Reshaping a minibinder against a Pseudomonas glutathione transferase

The starting design is a helical minibinder of 86 residues. It rests its first and third helices against a glutathione transferase from Pseudomonas, with a loop near its N-terminus reaching along the edge of the site. None of these binders has been made or tested, so every structure and outcome here is a computed prediction.

Target sequence: MPNNLKLVSHGLCPFVQRVAIALLEKNIAFERETIDLANKPEWFLAISPSGKVPLLIVGEEEESQTVLFESFPICEFIEDEYRQVPLHPTVPLKRAKHRAWMEFSTAAMGDAWGMINSTDKEGFVHKASELRGKLMKLDSALVAGPYFEGAEFSMVDVVMAPIFRFFEVLNSPVHNVVLDGLPRVEAWRQSLMTRPSVRQAVSADYSENLRKFLIDRSAYVVSDCPV

Starting binder: SKILRPENSNEENAEWLRSFFERRVEALREASGGLLAEKRREAREKFDRQYERFEESGFSEDAFVDLFFLALKLLNELQKAVDRLQ

A model of the two together, with the target as the first chain:
Amino acid sequence: MPNNLKLVSHGLCPFVQRVAIALLEKNIAFERETIDLANKPEWFLAISPSGKVPLLIVGEEEESQTVLFESFPICEFIEDEYRQVPLHPTVPLKRAKHRAWMEFSTAAMGDAWGMINSTDKEGFVHKASELRGKLMKLDSALVAGPYFEGAEFSMVDVVMAPIFRFFEVLNSPVHNVVLDGLPRVEAWRQSLMTRPSVRQAVSADYSENLRKFLIDRSAYVVSDCPV
Amino acid sequence: SKILRPENSNEENAEWLRSFFERRVEALREASGGLLAEKRREAREKFDRQYERFEESGFSEDAFVDLFFLALKLLNELQKAVDRLQ
């Protein structure tokens, strides 16, 4: 019997996207509960140890529900519980390597988020350089595409897709200064952005909403003059 | 060829930035079918003047950051001009 699943969500959260992509890849039905992160409801604070999204609420009845937190453990639960469309390789050593790249991608997410949110020039240059350094390591690790491990879509693709989605709001010079000379990463980004689960993980107005969020924060990447 | 890296000196990163800027200007020349020569010349002149200021500053971090953002600004202006040809 399938579980009732509710994804406690925010429209701009990249870690929520990881969970949504995994669920969509496996064609799993789920509900979304969008919360206001600026005014977190009391029920959310009562069940969230870290006060962060995503949460995955599993079960039909309030007394029998389990609340999972942290995007990585949530994605691993989905992989373990729902065996269709495997997102991990079956060989344990290869799974361990994929999980290592998933951890690496979390560090790269911090650099990407820091870069697009930067309101000072030195911070932007530093984060762009840090992100590029990590993408260079990924470029060296990639095989013939379209995905991280070749033809098979994997959890490494799931966790990297939200990072590449940020590039959809960047002007061409910023995009290129990060990705110049990284042809395998660029091809990988393009493949992920055309994957149906990745496209469907966010609302149609995601890019508009992200731009508005960044404008409200006076971020350099969305200014009329990016200097 | 040089590569933009957090562990590089400002001078090393600026050398990469100059090569990057020139590769992007050449890509835009090709995309425009050779049109917009004056705009490309002006962009190169502005970049070169700022590069000289960076060198005169003793390769200071502040001057590198200014050069970096000038490169992005000039390329954005050229990209917009190329887009208007469509």
């Amino acid at each position: 019997m399938p579980n009732n699943l509710k994804l406690v969500s925010h429209g701009l959260c990249p870690f929520v996207q990881r969970v949504a992509i995994a669920l969509l890849e496996k064609n799993i039905a789920f509900e979304r509960e969008t919360i206001d992160l600026a005014n977190k409801p009391e029920w959310f604070l009562a069940i969230s140890p870290s006060g962060k999204v995503p949460l995955l609420i599993v079960g039909e009845e309030e007394e029998s529900q389990t609340v999972l937190f942290e995007s990585f453990p949530i994605c691993e639960f989905i992989e373990d519980e729902y065996r269709q469309v495997p997102l991990h390789p079956t060989v344990p050593l290869k799974r361990a390597k994929h999980r290592a790249w998933m951890e690496f991608s979390t560090a790269a997410m911090g650099d990407a988020w820091g870069m697009i949110n930067s309101t000072d020039k030195e911070g932007f240059v530093h984060k762009a350089s840090e992100l590029r350094g990590k993408l260079m390591k990924l470029d060296s690790a990639l095989v013939a595409g379209p995905y991280f491990e070749g033809a098979e879509f994997s959890m490494v693709d799931v966790v990297m897709a939200p990072i590449f989605r940020f590039f959809e709001v960047l002007n061409s010079p910023v995009h290129n200064v990060v990705l110049d000379g990284l042809p395998r990463v660029e091809a990988w980004r393009q493949s992920l952005m055309t994957r149906p689960s990745v496209r469907q993980a966010v609302s149609a107005d995601y890019s508009e909403n992200l731009r508005k969020f960044l404008i409200d924060r006076s971020a350099y990447v969305v200014s009329d003059c990016p200097v | 060829s040089k590569i933009l890296r957090p562990e590089n000196s400002n001078e090393e990163n600026a050398e990469w930035l100059r090569s990057f800027f020139e590769r992007r200007v050449e890509a835009l020349r090709e995309a425009s079918g050779g049109l917009l020569a004056e705009k490309r010349r002006e962009a190169r002149e502005k970049f070169d003047r700022q590069y000289e200021r960076f060198e005169e500053s003793g390769f200071s971090e502040d001057a590198f950051v200014d050069l970096f953002f000038l490169a992005l600004k000039l390329l954005n202006e050229l990209q917009k001009a190329v887009d208007r040809l469509q």

The binder's third helix lays V65, F68, F69, L72 and L75 over a largely nonpolar patch made of the target's F124, V125, P173 and V177. Its first helix adds W16 and F20 beside target V177, while its loop touches target S129, E130, R132 and M136. Salt bridges join binder R23 to target D180 and binder D66 to target K121. Each trial changes the working design, meaning the best one so far, and is compared with it. All substitutions are in the binder.

Trial 1 makes L4Y and F69E, and predicted affinity falls sharply. L4 lies against the target's R132, and F69 spans target K121, F124, V125, P226 and V227. The variant has no reliable modelled placement, so its new contacts are unknown. Glutamate might pair with K121, but it would also bring a charge among nonpolar side chains, which may be costly.

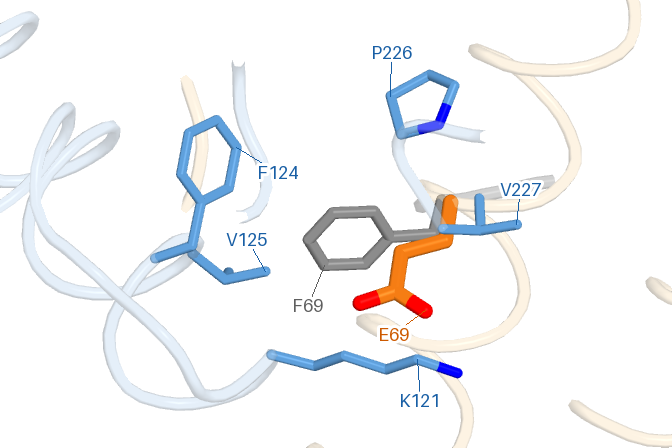
F69E laid onto the earlier pose near target K121, F124, V125, P226 and V227, with the old side chain gray, the new one orange and target residues blue. Each close-up shows one of several predicted models, with close polar atoms joined by dashes; the discussion ignores those that don't recur across predictions.

With F20L and L75F, trial 2 is expected to be a much weaker binder. F20 covers the target's N176, V177 and D180, and L75 sits on target P173. Both positions stay hydrophobic, yet the variant does not dock convincingly, which suggests that shape matters at one or both.

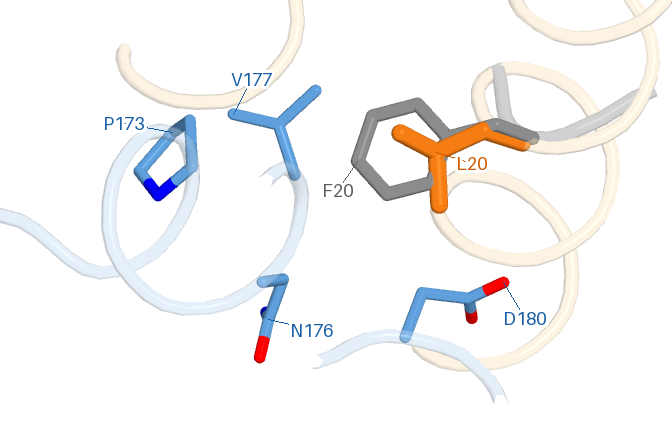
F20L laid onto the earlier pose, beside target N176, V177 and D180.

Trial 3 pairs I3W with F68Y, and predicted affinity drops a long way. I3 touches the target's M136, while F68 nestles against target F124, V125 and V177. No dependable complex emerges. Tyrosine's hydroxyl could lack a hydrogen-bonding partner in that greasy patch, or tryptophan could be too bulky for the loop.

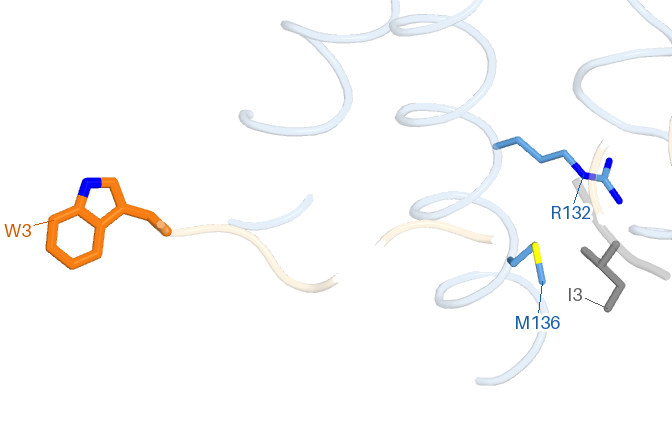
I3W laid onto the earlier pose, with target R132 and M136.

R24K and N76S, in trial 4, bring a large fall in predicted affinity. In the working design, R24 leans on the target's N176 and N76 on target P173. These are mild substitutions, keeping a positive charge and a polar group while shortening both side chains. The old contacts do little to explain why the pose becomes uncertain.

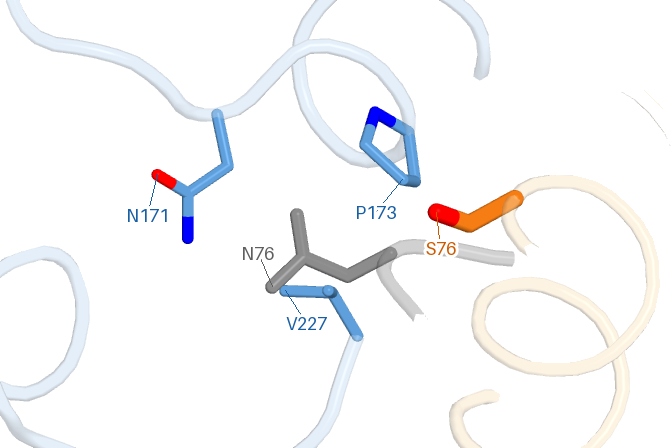
N76S with target N171, P173 and V227.

Trial 5 introduces I3L and F64L, and is expected to be a weaker binder. I3 meets the target's M136, whereas F64 only grazes target V125. The variant's placement is unclear. Since F64 offers the target so little, any cost there might come through the binder's own packing, though the altered branching at position 3 could matter too.

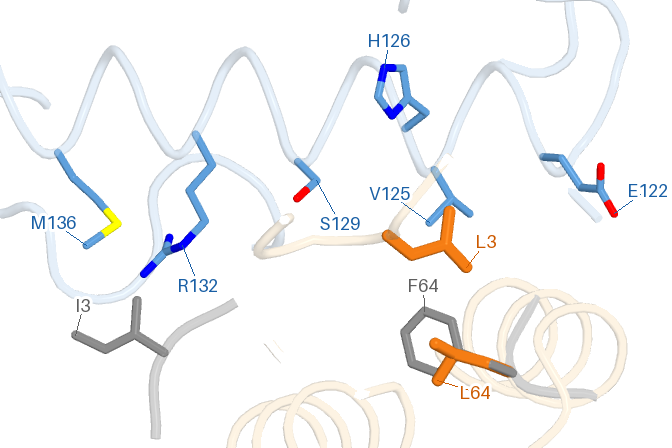
I3L and F64L laid onto the earlier pose, near target V125, S129, R132 and M136.

Trial 6 combines R24W and L75K, and predicted affinity falls steeply. The original side chains contact the target's N176 and P173, respectively, and the new ones cannot be placed with confidence. Lysine puts a charge where leucine covers a nonpolar proline ring, and tryptophan removes a positive charge near the acidic target D180. Either could be unfavorable.

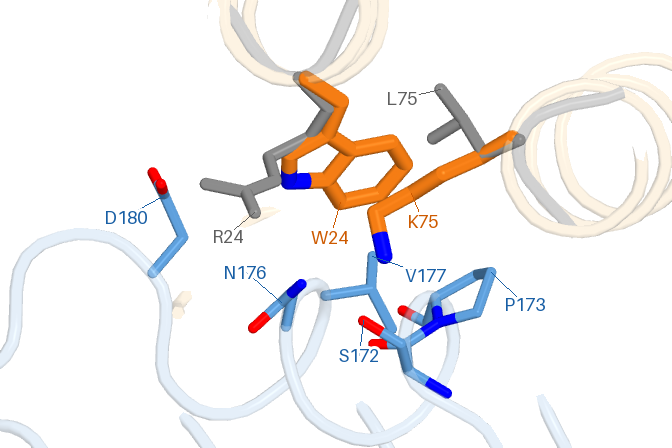
L75K and R24W laid onto the earlier pose, near target P173, N176 and D180.

Carrying I3L and R23E, trial 7 is expected to be a far weaker binder. Alongside the change next to target M136, it reverses the charge that forms a salt bridge with target D180. The prediction settles on no clear arrangement. Repulsion between two carboxylates is a plausible cause, although I3L may share the blame.

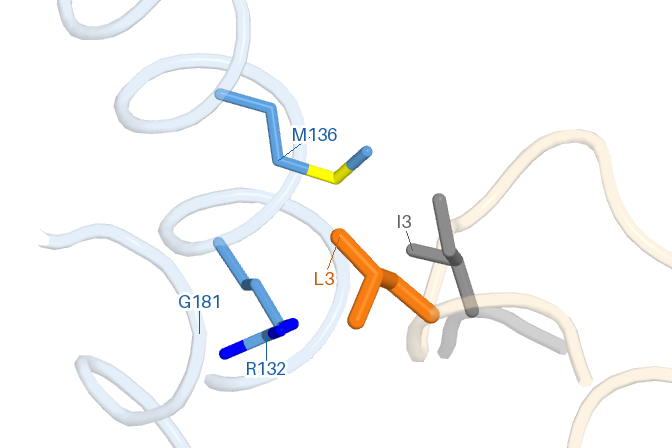
I3L with target R132, M136 and G181.

Trial 8 makes F20V and F68Q, and predicted affinity is greatly reduced. Both phenylalanines press on the target's V177, with F68 also reaching target F124 and V125. Valine is much smaller and glutamine is polar, so together they probably strip away much of the central hydrophobic packing. The variant has no trustworthy pose in which to check this.

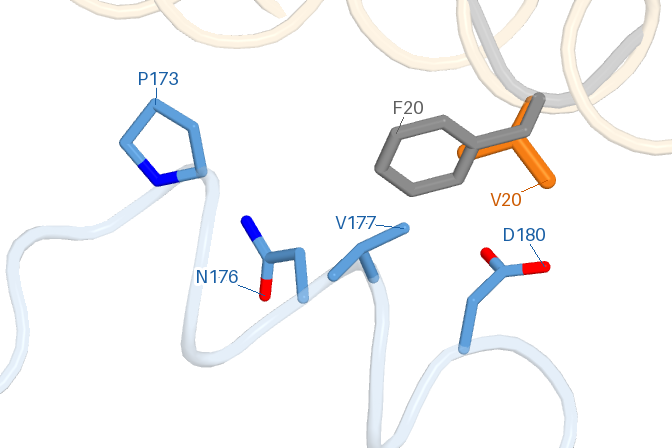
F20V laid onto the earlier pose, beside target N176, V177 and D180.

In trial 9, R24T and L75W give what is expected to be a much weaker binder. Threonine may be too short to reach the target's N176 as arginine does, and tryptophan may crowd target P173. The docking is again doubtful. Three different replacements for L75 have now accompanied predicted losses, but always with a second substitution.

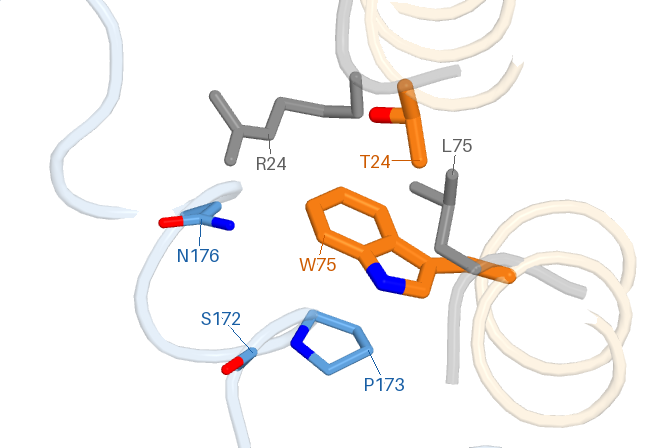
L75W and R24T with target S172, P173 and N176.

Trial 10 brings P6N and R23K, and predicted affinity falls a great deal. P6 rests on the target's S129 and E130, and R23 pairs with target D180. No firm pose is found. Losing proline could loosen the loop, while lysine keeps the charge but lacks arginine's reach and its forked hydrogen bonding to a carboxylate.

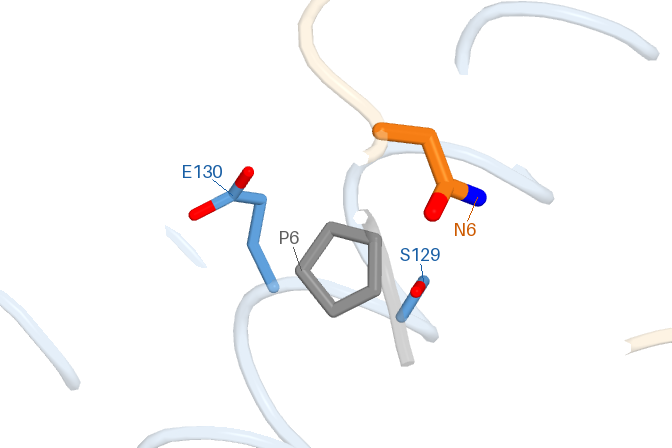
P6N laid onto the earlier pose, with target S129 and E130.

F64L and F69I make up trial 11, which is expected to be a far weaker binder. The substitutions remove one ring that skims the target's V125 and another that stretches from target K121 to V227. Where the smaller side chains would sit is unresolved. F64L also appears in the predicted loss of trial 5, so this says little about isoleucine alone.

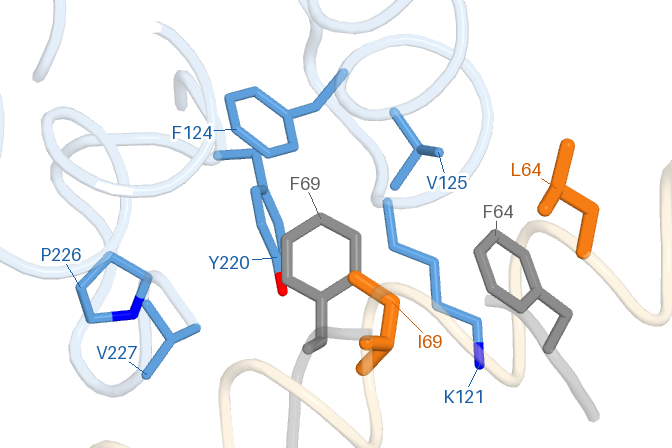
F69I and F64L with target K121, F124, V125, Y220 and V227.

Trial 12 makes L70F and L72K, and predicted affinity drops heavily. L70 has no lasting contact with the target, but L72 sits against target P173 and V177. The variant cannot be positioned reliably. Burying lysine's charge in that nonpolar spot seems the likelier problem, though the two substitutions are not separated.

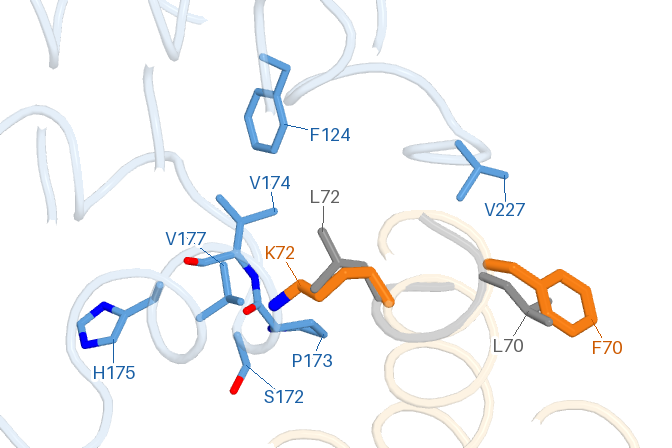
L72K and L70F laid onto the earlier pose, near target F124, P173 and V177.

Trial 13, with A27L and F69Y, is expected to be a much weaker binder. A27 makes no regular contact with the target, so a larger residue there might act by disturbing the binder's own helices. Tyrosine adds a hydroxyl to a ring already surrounded by target K121, F124, V125, P226 and V227. Without a credible pose, neither explanation can be confirmed.

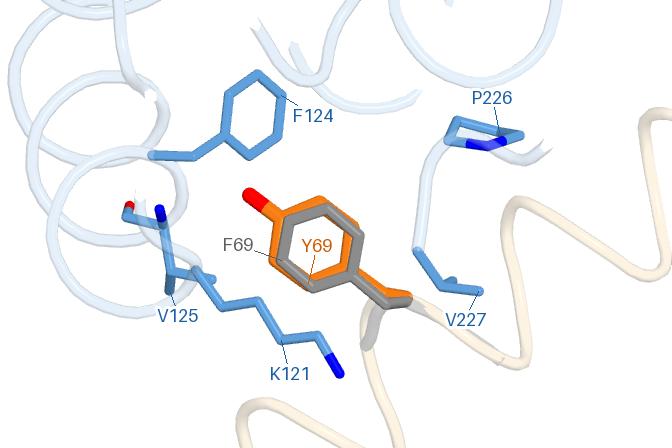
F69Y laid onto the earlier pose, among target K121, F124, V125, P226 and V227.

P6A and W16R come together in trial 14, and predicted affinity falls sharply. Alanine gives up proline's rigid ring beside the target's S129 and E130. Arginine replaces the broad aromatic face that meets target V177 and D180. It could in principle pair with D180, but the binding arrangement is too uncertain to show any such compensation.

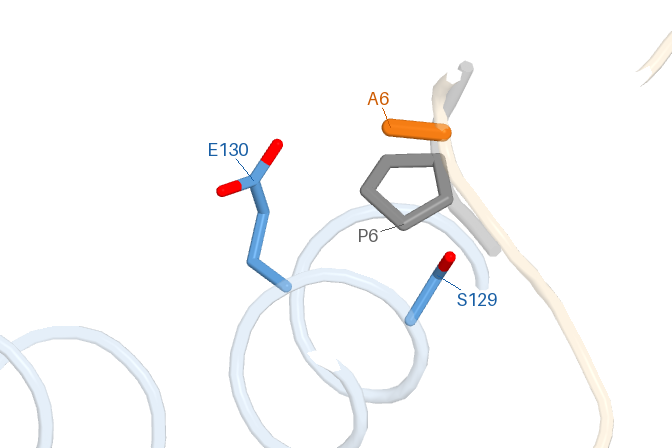
P6A laid onto the earlier pose, with target S129 and E130.

Trial 15 makes E30K and F69V, and predicted affinity rises sharply. Position 30 has no steady contact with the target before or after. Where F69 touches target K121, F124, V125, P226 and V227, V69 keeps K121 and picks up Y220. Elsewhere, binder P6 loses target S129 and binder N76 loses target P173.

The predicted gain therefore does not come from touching more residues at position 69. A compact valine may let the helix settle more comfortably, or the charge reversal at position 30 may help indirectly, and the trial cannot distinguish them. Both substitutions are carried into the working design.

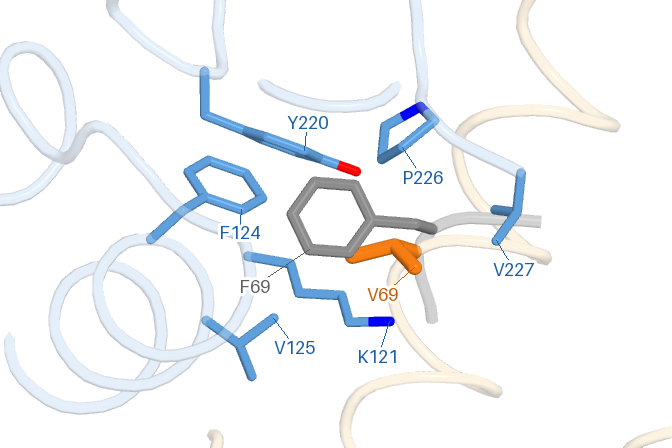
F69V with target K121, F124, V125, Y220, P226 and V227.

Trial 16 applies P6Y and V69Y to this new working design, and the result is expected to be a far weaker binder. Y6 keeps proline's contact with the target's E130 and adds target H126. Y69 meets target K121 and Y220, just as valine does. These contacts do not account for the loss, though a more flexible loop or excess bulk at position 69 might. The working design keeps P6 and V69.

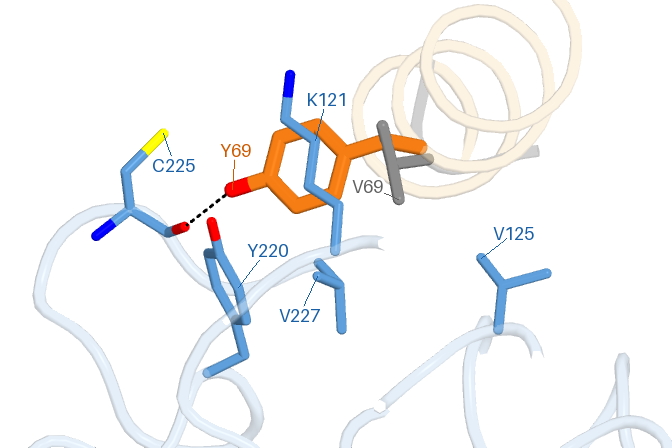
V69Y with target K121, V125, Y220 and V227.

With I3E and L70H, trial 17 sees predicted affinity rise. In the working design, I3 now lies against the target's V125, and its backbone forms a hydrogen bond with target S129. E3 instead makes a salt bridge with target R132 and rests on target M136. Neither leucine nor histidine at position 70 holds a contact with the target, while binder Q79 gains one with target S172.

Glutamate suits this spot chemically, as its carboxylate complements arginine and its short carbon stretch can lie against methionine. That makes it an attractive explanation, although an indirect effect of H70 cannot be excluded. Both substitutions are kept.

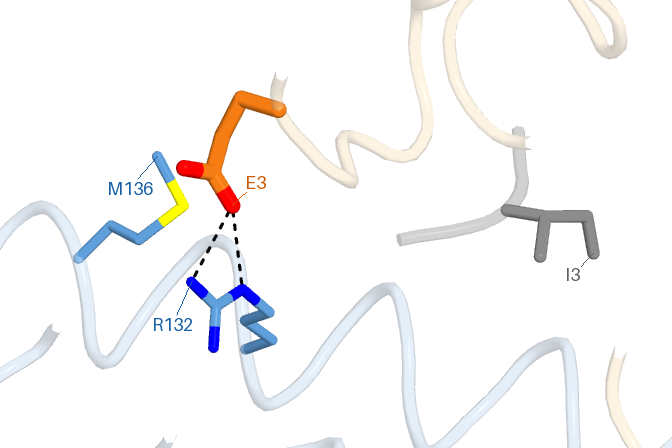
I3E with target R132 and M136, the old binder laid onto the new pose.

The best design overall is that of trial 17, which differs from the start by I3E, E30K, F69V and L70H. It is expected to be a much stronger binder than the starting design, and its interface is modelled with confidence.

Final binder: SKELRPENSNEENAEWLRSFFERRVEALRKASGGLLAEKRREAREKFDRQYERFEESGFSEDAFVDLFVHALKLLNELQKAVDRLQ

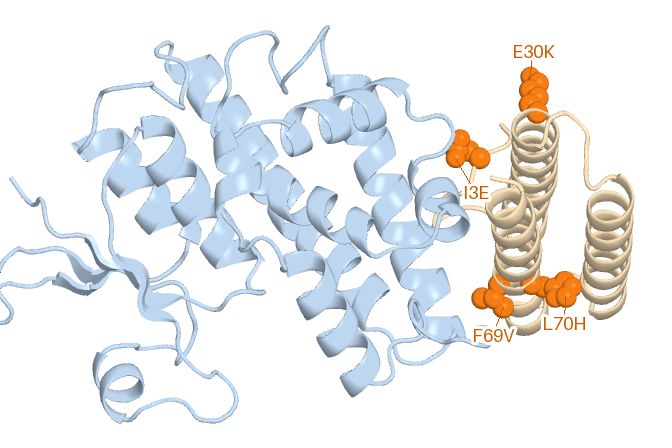
The whole final complex, with the target pale blue, the binder pale orange and the side chains that differ from the start as orange spheres.

For this target, the predictions favor a hydrophobic center with complementary charges around it. The binder's W16, F20, F68 and L72 gather around target V177, with V65 and F68 covering target V125, and L72 and L75 covering target P173. Aromatic side chains at 16, 20 and 68 and leucines at 72 and 75 are the best-supported choices. At 69, the favored designs carry a small valine against target K121 and Y220.

Around the rim, the predictions favor acidic binder residues at 3 and 66, facing target R132 and K121, and arginines at 23 and 24, both of which pair with target D180 in the final model. Proline at 6 is worth retaining. They argue against charged or polar groups in the central patch, an acid facing target D180, larger rings at 75 and tyrosine at 69. Because every trial changes two positions, these preferences are inferences from pairs, and K30 and H70 may contribute despite having no steady contact with the target.